# Designing a minibinder against an HTH dtxR-type protein

The binder covers a surface where a short helical stretch offers a methionine and a glutamate, and neighbouring loops offer aromatic and other nonpolar side chains. This surface belongs to an HTH dtxR-type domain-containing protein from the TACK group of archaea.

Target sequence: MSLSPVKKLILETVWMLGKPVKPMEVAEEIGLSFPTVMMHMIGLTKMGYVETFGKGYYAITKKGRETLGLPEIDNEKAEQILSYLPMEKAFYFYADIGKPLGVFASSLNDFCEKIQKVDSSSIEFHLYRGDFEAWFNGIGDIELARKTAILRERKLSGENLRRKLYEIVKNRCEELAKMRRQALTASK

Starting binder, 65 residues: MSVRDYTDEERKEILVRGLRSRNPRVRRFAFKVLGTDFDPEKALEAFRLFPEETQDRILRFLAQD

Folding the sequences together gives this model.
Amino acid sequence: MSLSPVKKLILETVWMLGKPVKPMEVAEEIGLSFPTVMMHMIGLTKMGYVETFGKGYYAITKKGRETLGLPEIDNEKAEQILSYLPMEKAFYFYADIGKPLGVFASSLNDFCEKIQKVDSSSIEFHLYRGDFEAWFNGIGDIELARKTAILRERKLSGENLRRKLYEIVKNRCEELAKMRRQALTASK
Amino acid sequence: MSVRDYTDEERKEILVRGLRSRNPRVRRFAFKVLGTDFDPEKALEAFRLFPEETQDRILRFLAQD
Repeated sequence: MSLSPVKKLILETVWMLGKPVKPMEVAEEIGLSFPTVMMHMIGLTKMGYVETFGKGYYAITKKGRETLGLPEIDNEKAEQILSYLPMEKAFYFYADIGKPLGVFASSLNDFCEKIQKVDSSSIEFHLYRGDFEAWFNGIGDIELARKTAILRERKLSGENLRRKLYEIVKNRCEELAKMRRQALTASK
Repeated sequence: MSVRDYTDEERKEILVRGLRSRNPRVRRFAFKVLGTDFDPEKALEAFRLFPEETQDRILRFLAQD
């Protein structure tokens, strides 16, 4: 039994937001009515693709992740993705072809800080060329690269784009750091 | 010898040599940092955008070829 296109879009949006979310948040993100999203969210819950987190919050389950074809990530992978990089593997920010800014990121956390500061034109330049997606794949985070591709398809610009990219990357950094912390506690 | 002892002409020579390097690792790094314009003056301009300690690291990496 395949997941309907609208249910898949809602599930993908829950995953994209990267935290427990309310159905209204999903409705706002994808432009569907609240009753429509709620109906499908109930169905997704019954199918086991999402689970409730008290008072109307929902998060994607392992089954939900599998149906989206998302990789499993362990603590070693999380540590690898978060690690500092040699300067030849860092991300270098440009404003346009041949216009380097003299700004670079040596880690995903550093990247998260730098995208708050660089000109929004640099963010648009790199996003729409696929540069961010390539770099995220290169550091081993294909899930983050896929979220970034979905963001690119929304064709956002300016400070709205910066904010959305920042939220995605920040939530990912926190998620990966949590996986790392849990592994250290478990290994005691 | 410290890379801080180089003249700007010596720096331009190292930067352009990096951009033209037969070692793909060195060449790709030079492209990332400086862009793909082989003009020595533009390469120096791009290089100067970085903090001084980063400039030292760039020169050391490129000079290894």

Binder helices 2 and 4 meet target M87 and E88, while binder residues from helix 2 through helix 4 cover the target loops between Y92 and F104. All structures and all gains or losses in binding described here are computed predictions, untested by experiment.

A script chooses the mutations and applies them to the reference, the best design so far, which is initially the starting binder. Mutations are always in the binder, and every residue numbered above 65 is the target's.

## 1. R25->L/L49->F

Problem: R25 forms a salt bridge with target E88, and L49 rests against P100 and L101. What does R25->L/L49->F do?

Solution: The design is a far poorer predicted binder, and the reference stays. It cannot be placed reliably on the target. Leucine cannot form the salt bridge and phenylalanine may crowd the loop, so either could be responsible.

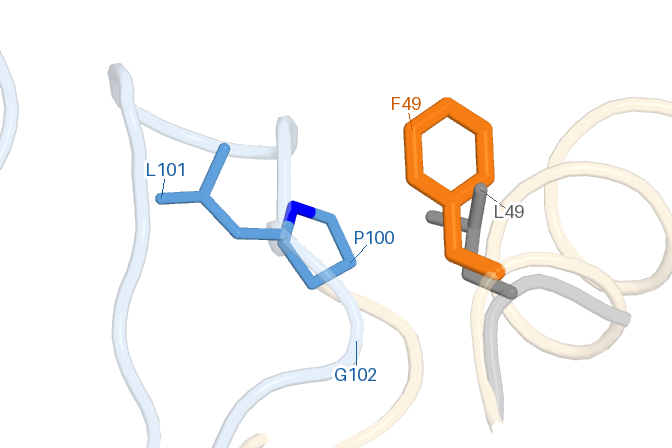
L49->F near target P100, L101 and G102, with the old side chain gray, the new one orange and target residues blue. Here and below, any dashes link polar atoms that lie close in one sampled model; the text follows the consensus of the predictions, so the two can differ.

## 2. F29->Y/F61->S

Problem: F29 lies against target M87 and E88, and F61 also meets E88. How does F29->Y/F61->S fare?

Solution: It is a much poorer predicted binder and is dropped. With no dependable model of the complex, one can only infer that the added hydroxyl, the lost ring or both disturb packing around E88.

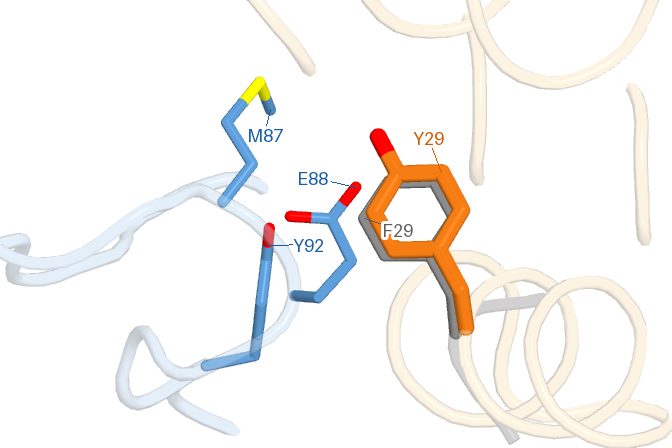
F29->Y beside target M87, E88 and Y92.

## 3. P51->E/T54->V

Problem: Loop residue P51 grazes target G102, and T54 in helix 4 contacts F104. What follows from P51->E/T54->V?

Solution: This is a better predicted binder and becomes the reference, carrying both mutations forward. E51 makes no lasting target contact, while V54 still meets F104. Replacing threonine's hydroxyl with a methyl plausibly suits that aromatic neighbour, although E51 may also contribute.

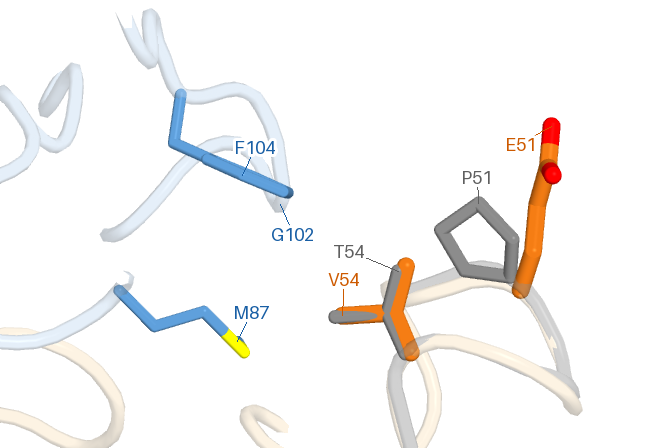
P51->E/T54->V with target M87, G102 and F104.

## 4. R57->K/I58->Q

Problem: In helix 4, R57 leans on target M87, which I58 only brushes. How does R57->K/I58->Q compare with the reference?

Solution: The reference stands, as this is a far poorer predicted binder. Its placement is uncertain. Lysine keeps the charge but may not reproduce arginine's fit against methionine, and glutamine may unsettle nonpolar packing nearby.

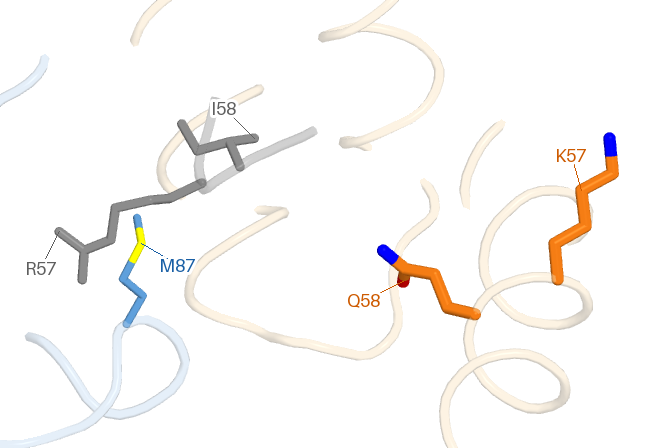
R57->K/I58->Q near target M87, overlaid on the earlier design's pose.

## 5. G35->Q/R57->V

Problem: The backbone of loop residue G35 hydrogen-bonds to target Y94, and R57 contacts M87. What is the effect of G35->Q/R57->V?

Solution: The result is a much poorer predicted binder and is set aside. No clear bound arrangement emerges. Glycine may allow a backbone shape that glutamine resists, and valine may be too short to reach M87.

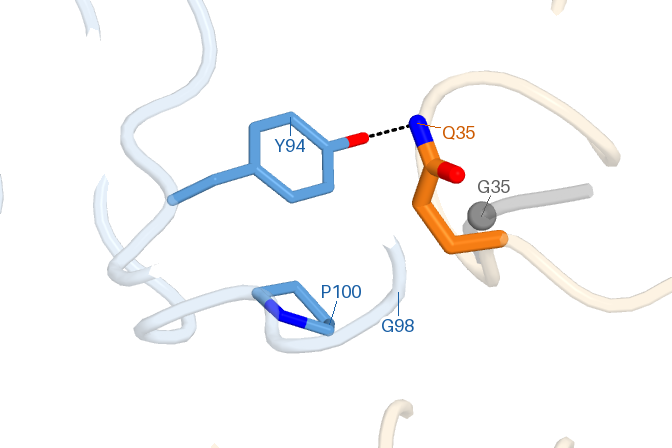
G35->Q with target Y94, G98 and P100.

## 6. F50->S/R57->M

Problem: Loop residue F50 sits among target Y92, G102 and F104, while R57 meets M87. What happens with F50->S/R57->M?

Solution: It gives a far poorer predicted binder, so neither mutation is kept. The contacts cannot be assigned reliably. Serine probably leaves a gap between the target's rings, though losing the arginine could matter too.

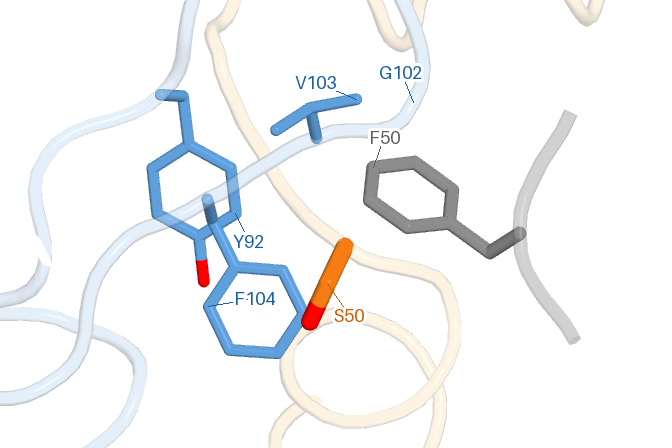
F50->S near target Y92, G102, V103 and F104, overlaid on the earlier design's pose.

## 7. K32->M/V54->I

Problem: K32 hydrogen-bonds to the backbone of target E88, lies against Y92 and bonds to Y94 through its own backbone. V54 contacts F104. How does K32->M/V54->I fare?

Solution: It is a poorer predicted binder, and the reference holds. M32 touches E88 and Y92 and keeps the bond to Y94, but the hydrogen bond to E88 is gone. I54 still meets F104. The lost bond is a likely cost, though isoleucine's extra bulk may be another.

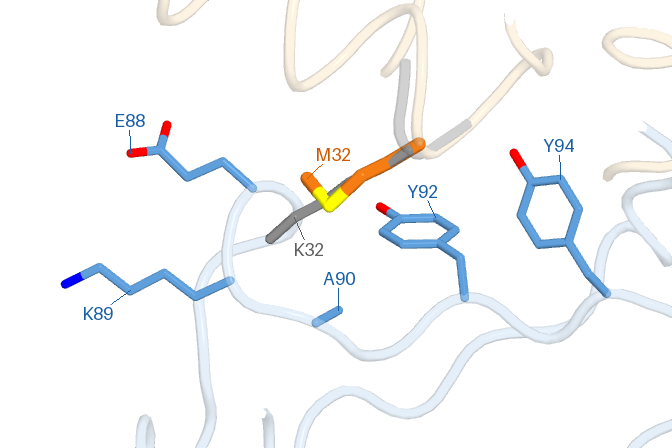
K32->M among target E88, K89, A90, Y92 and Y94.

## 8. F29->L/I58->V

Problem: F29 covers target M87 and E88, and I58 makes glancing contact with M87. What does F29->L/I58->V yield?

Solution: A much poorer predicted binder results and is discarded. Its position on the target is unresolved. Both side chains stay nonpolar but shrink, which suggests that size or shape matters near M87.

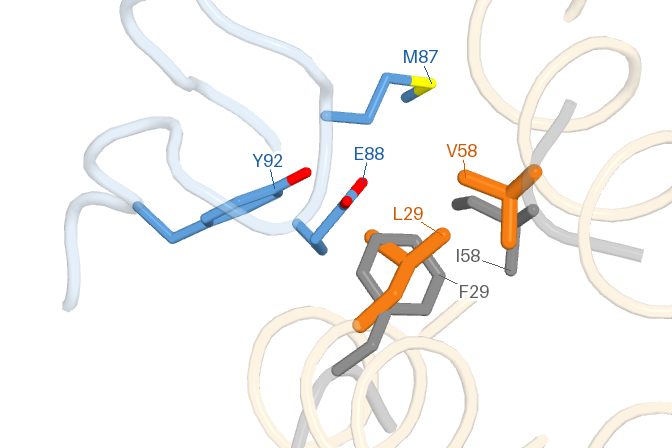
F29->L/I58->V beside target M87, E88 and Y92.

## 9. F29->W/L34->I

Problem: In helix 2, F29 contacts target M87 and E88, while L34 skims Y94 and P100. Where does F29->W/L34->I lead?

Solution: The design is a far poorer predicted binder and is not retained. It lacks a trustworthy bound model. Tryptophan may be too large for the site, or beta-branched isoleucine may strain the end of the helix.

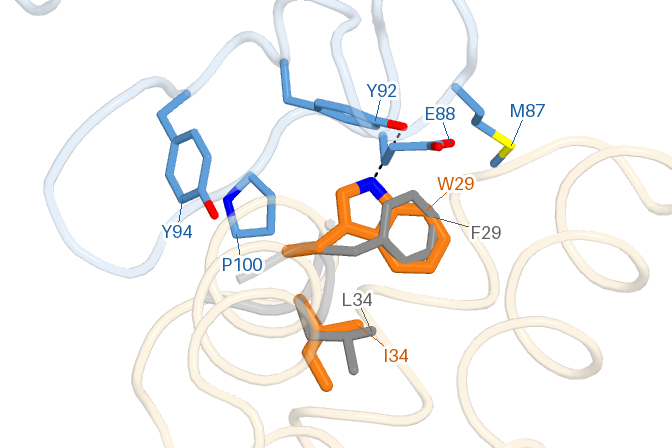
F29->W/L34->I with target M87, E88, Y92, Y94 and P100.

## 10. F29->Y/F50->Y

Problem: F29 meets target M87 and E88, and F50 meets Y92, G102 and F104. What comes of adding a hydroxyl to each through F29->Y/F50->Y?

Solution: This is a much poorer predicted binder, leaving the reference in place. Both tyrosines keep the same partners, so the contacts do not explain the loss. One possibility is the cost of burying a hydroxyl at either site.

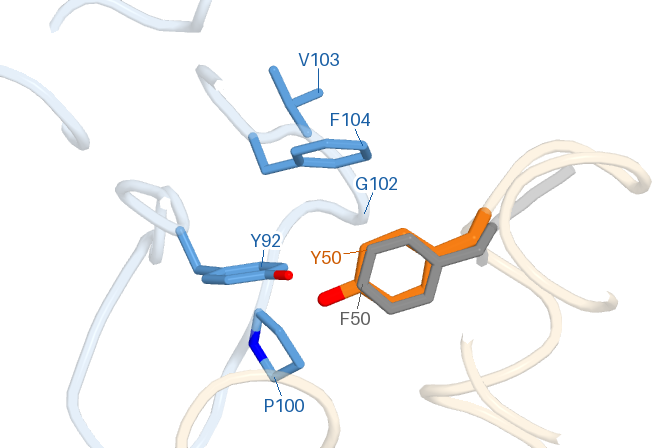
F50->Y among target Y92, P100, G102, V103 and F104.

## 11. V33->F/L34->I

Problem: V33 sits against target Y92, and L34 lightly touches Y94 and P100. How does V33->F/L34->I perform?

Solution: It is a far poorer predicted binder and is dropped. No reliable docking is found. Phenylalanine may collide with Y92, but L34->I, also present in design 9, could share the blame.

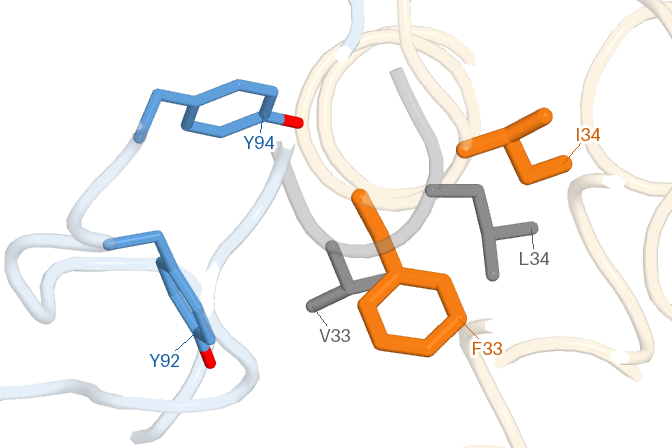
V33->F/L34->I near target Y92 and Y94, overlaid on the earlier design's pose.

## 12. F29->W/F50->L

Problem: F29 rests on target M87 and E88, and F50 on Y92, G102 and F104. What does F29->W/F50->L do?

Solution: The pair makes a much poorer predicted binder, and the reference stays. The modelled complex is too uncertain to read. Crowding at position 29 and lost aromatic packing at position 50 are both plausible.

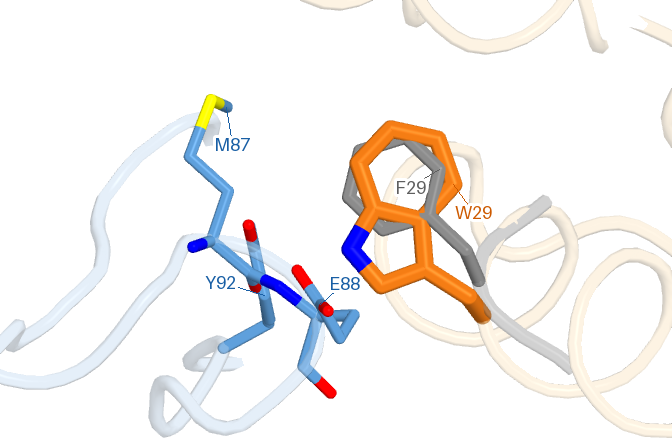
F29->W near target M87, E88 and Y92, overlaid on the earlier design's pose.

## 13. V33->F/V54->S

Problem: V33 contacts target Y92, and V54 contacts F104. What is expected of V33->F/V54->S?

Solution: It is a far poorer predicted binder and is set aside. Its binding geometry is unclear. Both designs containing F33 fare badly, consistent with limited room at Y92, but small, polar serine may also suit F104 poorly.

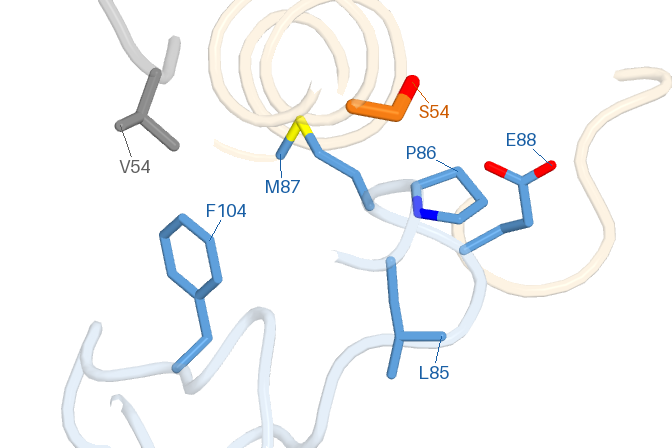
V54->S near target L85, P86, M87, E88 and F104, overlaid on the earlier design's pose.

## 14. R11->L/F38->G

Problem: Neither R11 in helix 1 nor F38 in a loop has a persistent target contact. How does R11->L/F38->G compare?

Solution: The design is a better predicted binder and becomes the reference, adding L11 and G38 to E51 and V54. Neither new residue engages the target steadily, so direct contacts do not explain the gain. An effect on the binder's own fold is possible.

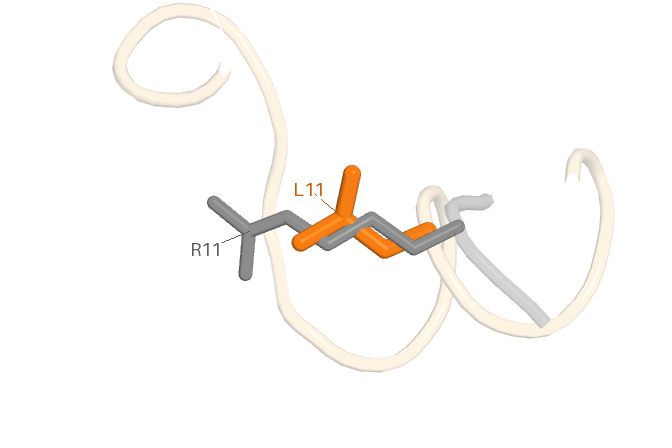
R11->L, with no target residue near enough to be drawn.

## 15. I58->L/F61->Q

Problem: I58 just reaches target M87, and F61 lies against E88. What follows from I58->L/F61->Q?

Solution: It is a much poorer predicted binder and is not kept. L58 now rests on M87 and Q61 hydrogen-bonds to E88, but binder L49 loses a contact it makes with G102 in the reference. The new interactions apparently fail to offset lost ring packing or a shifted fit.

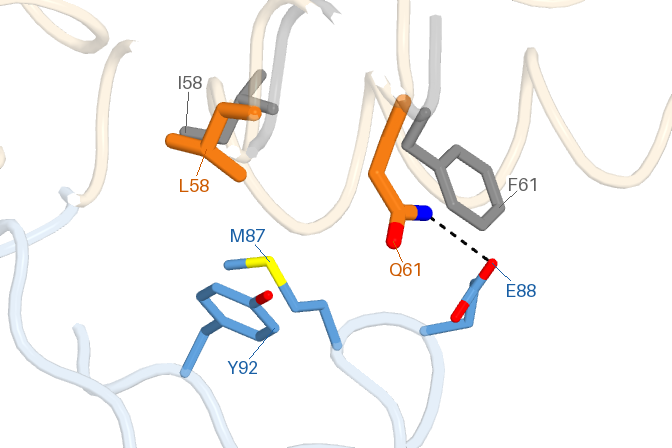
I58->L/F61->Q beside target M87, E88 and Y92.

## 16. L49->E/F61->V

Problem: L49 in helix 3 covers target P100, L101 and G102, and F61 contacts E88. How does L49->E/F61->V fare?

Solution: The reference remains, since this is a far poorer predicted binder. E49 only grazes the loop, while V61 still meets E88. Binder A46 gains contact with P100, but binder F31 loses its backbone hydrogen bond to Y94. A charge probably suits this nonpolar loop badly, and the smaller V61 may add to the cost.

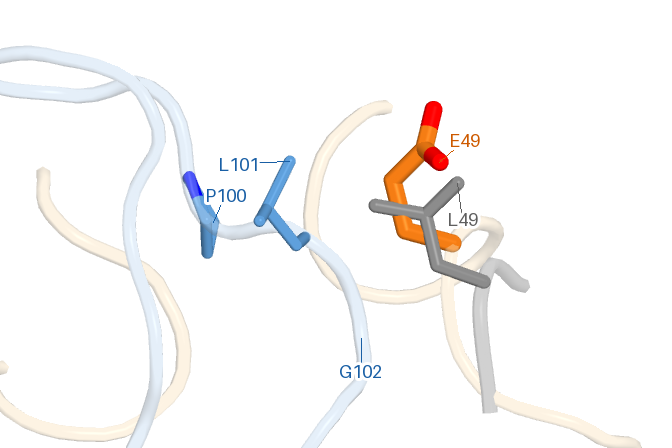
L49->E with target P100, L101 and G102.

## What this target wants from a binder

Design 14, carrying R11->L/F38->G/P51->E/T54->V, is the best overall. It is a far better predicted binder than the start, and its interface is modelled with confidence.

Final binder: MSVRDYTDEELKEILVRGLRSRNPRVRRFAFKVLGTDGDPEKALEAFRLFEEEVQDRILRFLAQD

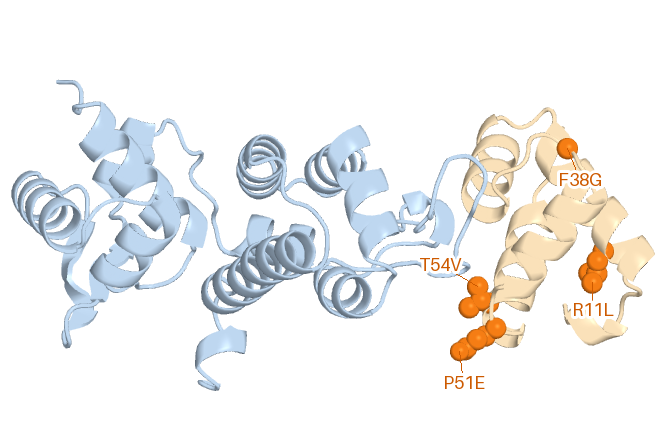
The final complex, with the target pale blue, the binder pale orange and side chains that differ from the start as orange spheres.

Because mutations come in pairs, preferences at single positions are inferences. At target M87 and E88, the predictions favor phenylalanines at binder positions 29 and 61, arginine at 25 for the salt bridge, lysine at 32 to bond with the target backbone, and arginine at 57 against the methionine.

Along the target loops, they favor compact valines at 33 and 54 against Y92 and F104, phenylalanine at 50 touching both rings, and leucine at 49 over P100 to G102. The backbones of binder F31, K32 and G35 hold Y94. Outside the steady contacts, L11, G38 and E51 accompany the predicted gains for reasons that remain unclear.

The predictions argue against resizing the phenylalanines at 29, 50 and 61 or making them polar, replacing the basic interface residues, putting a charge at 49, and adding bulk at 33 or 35.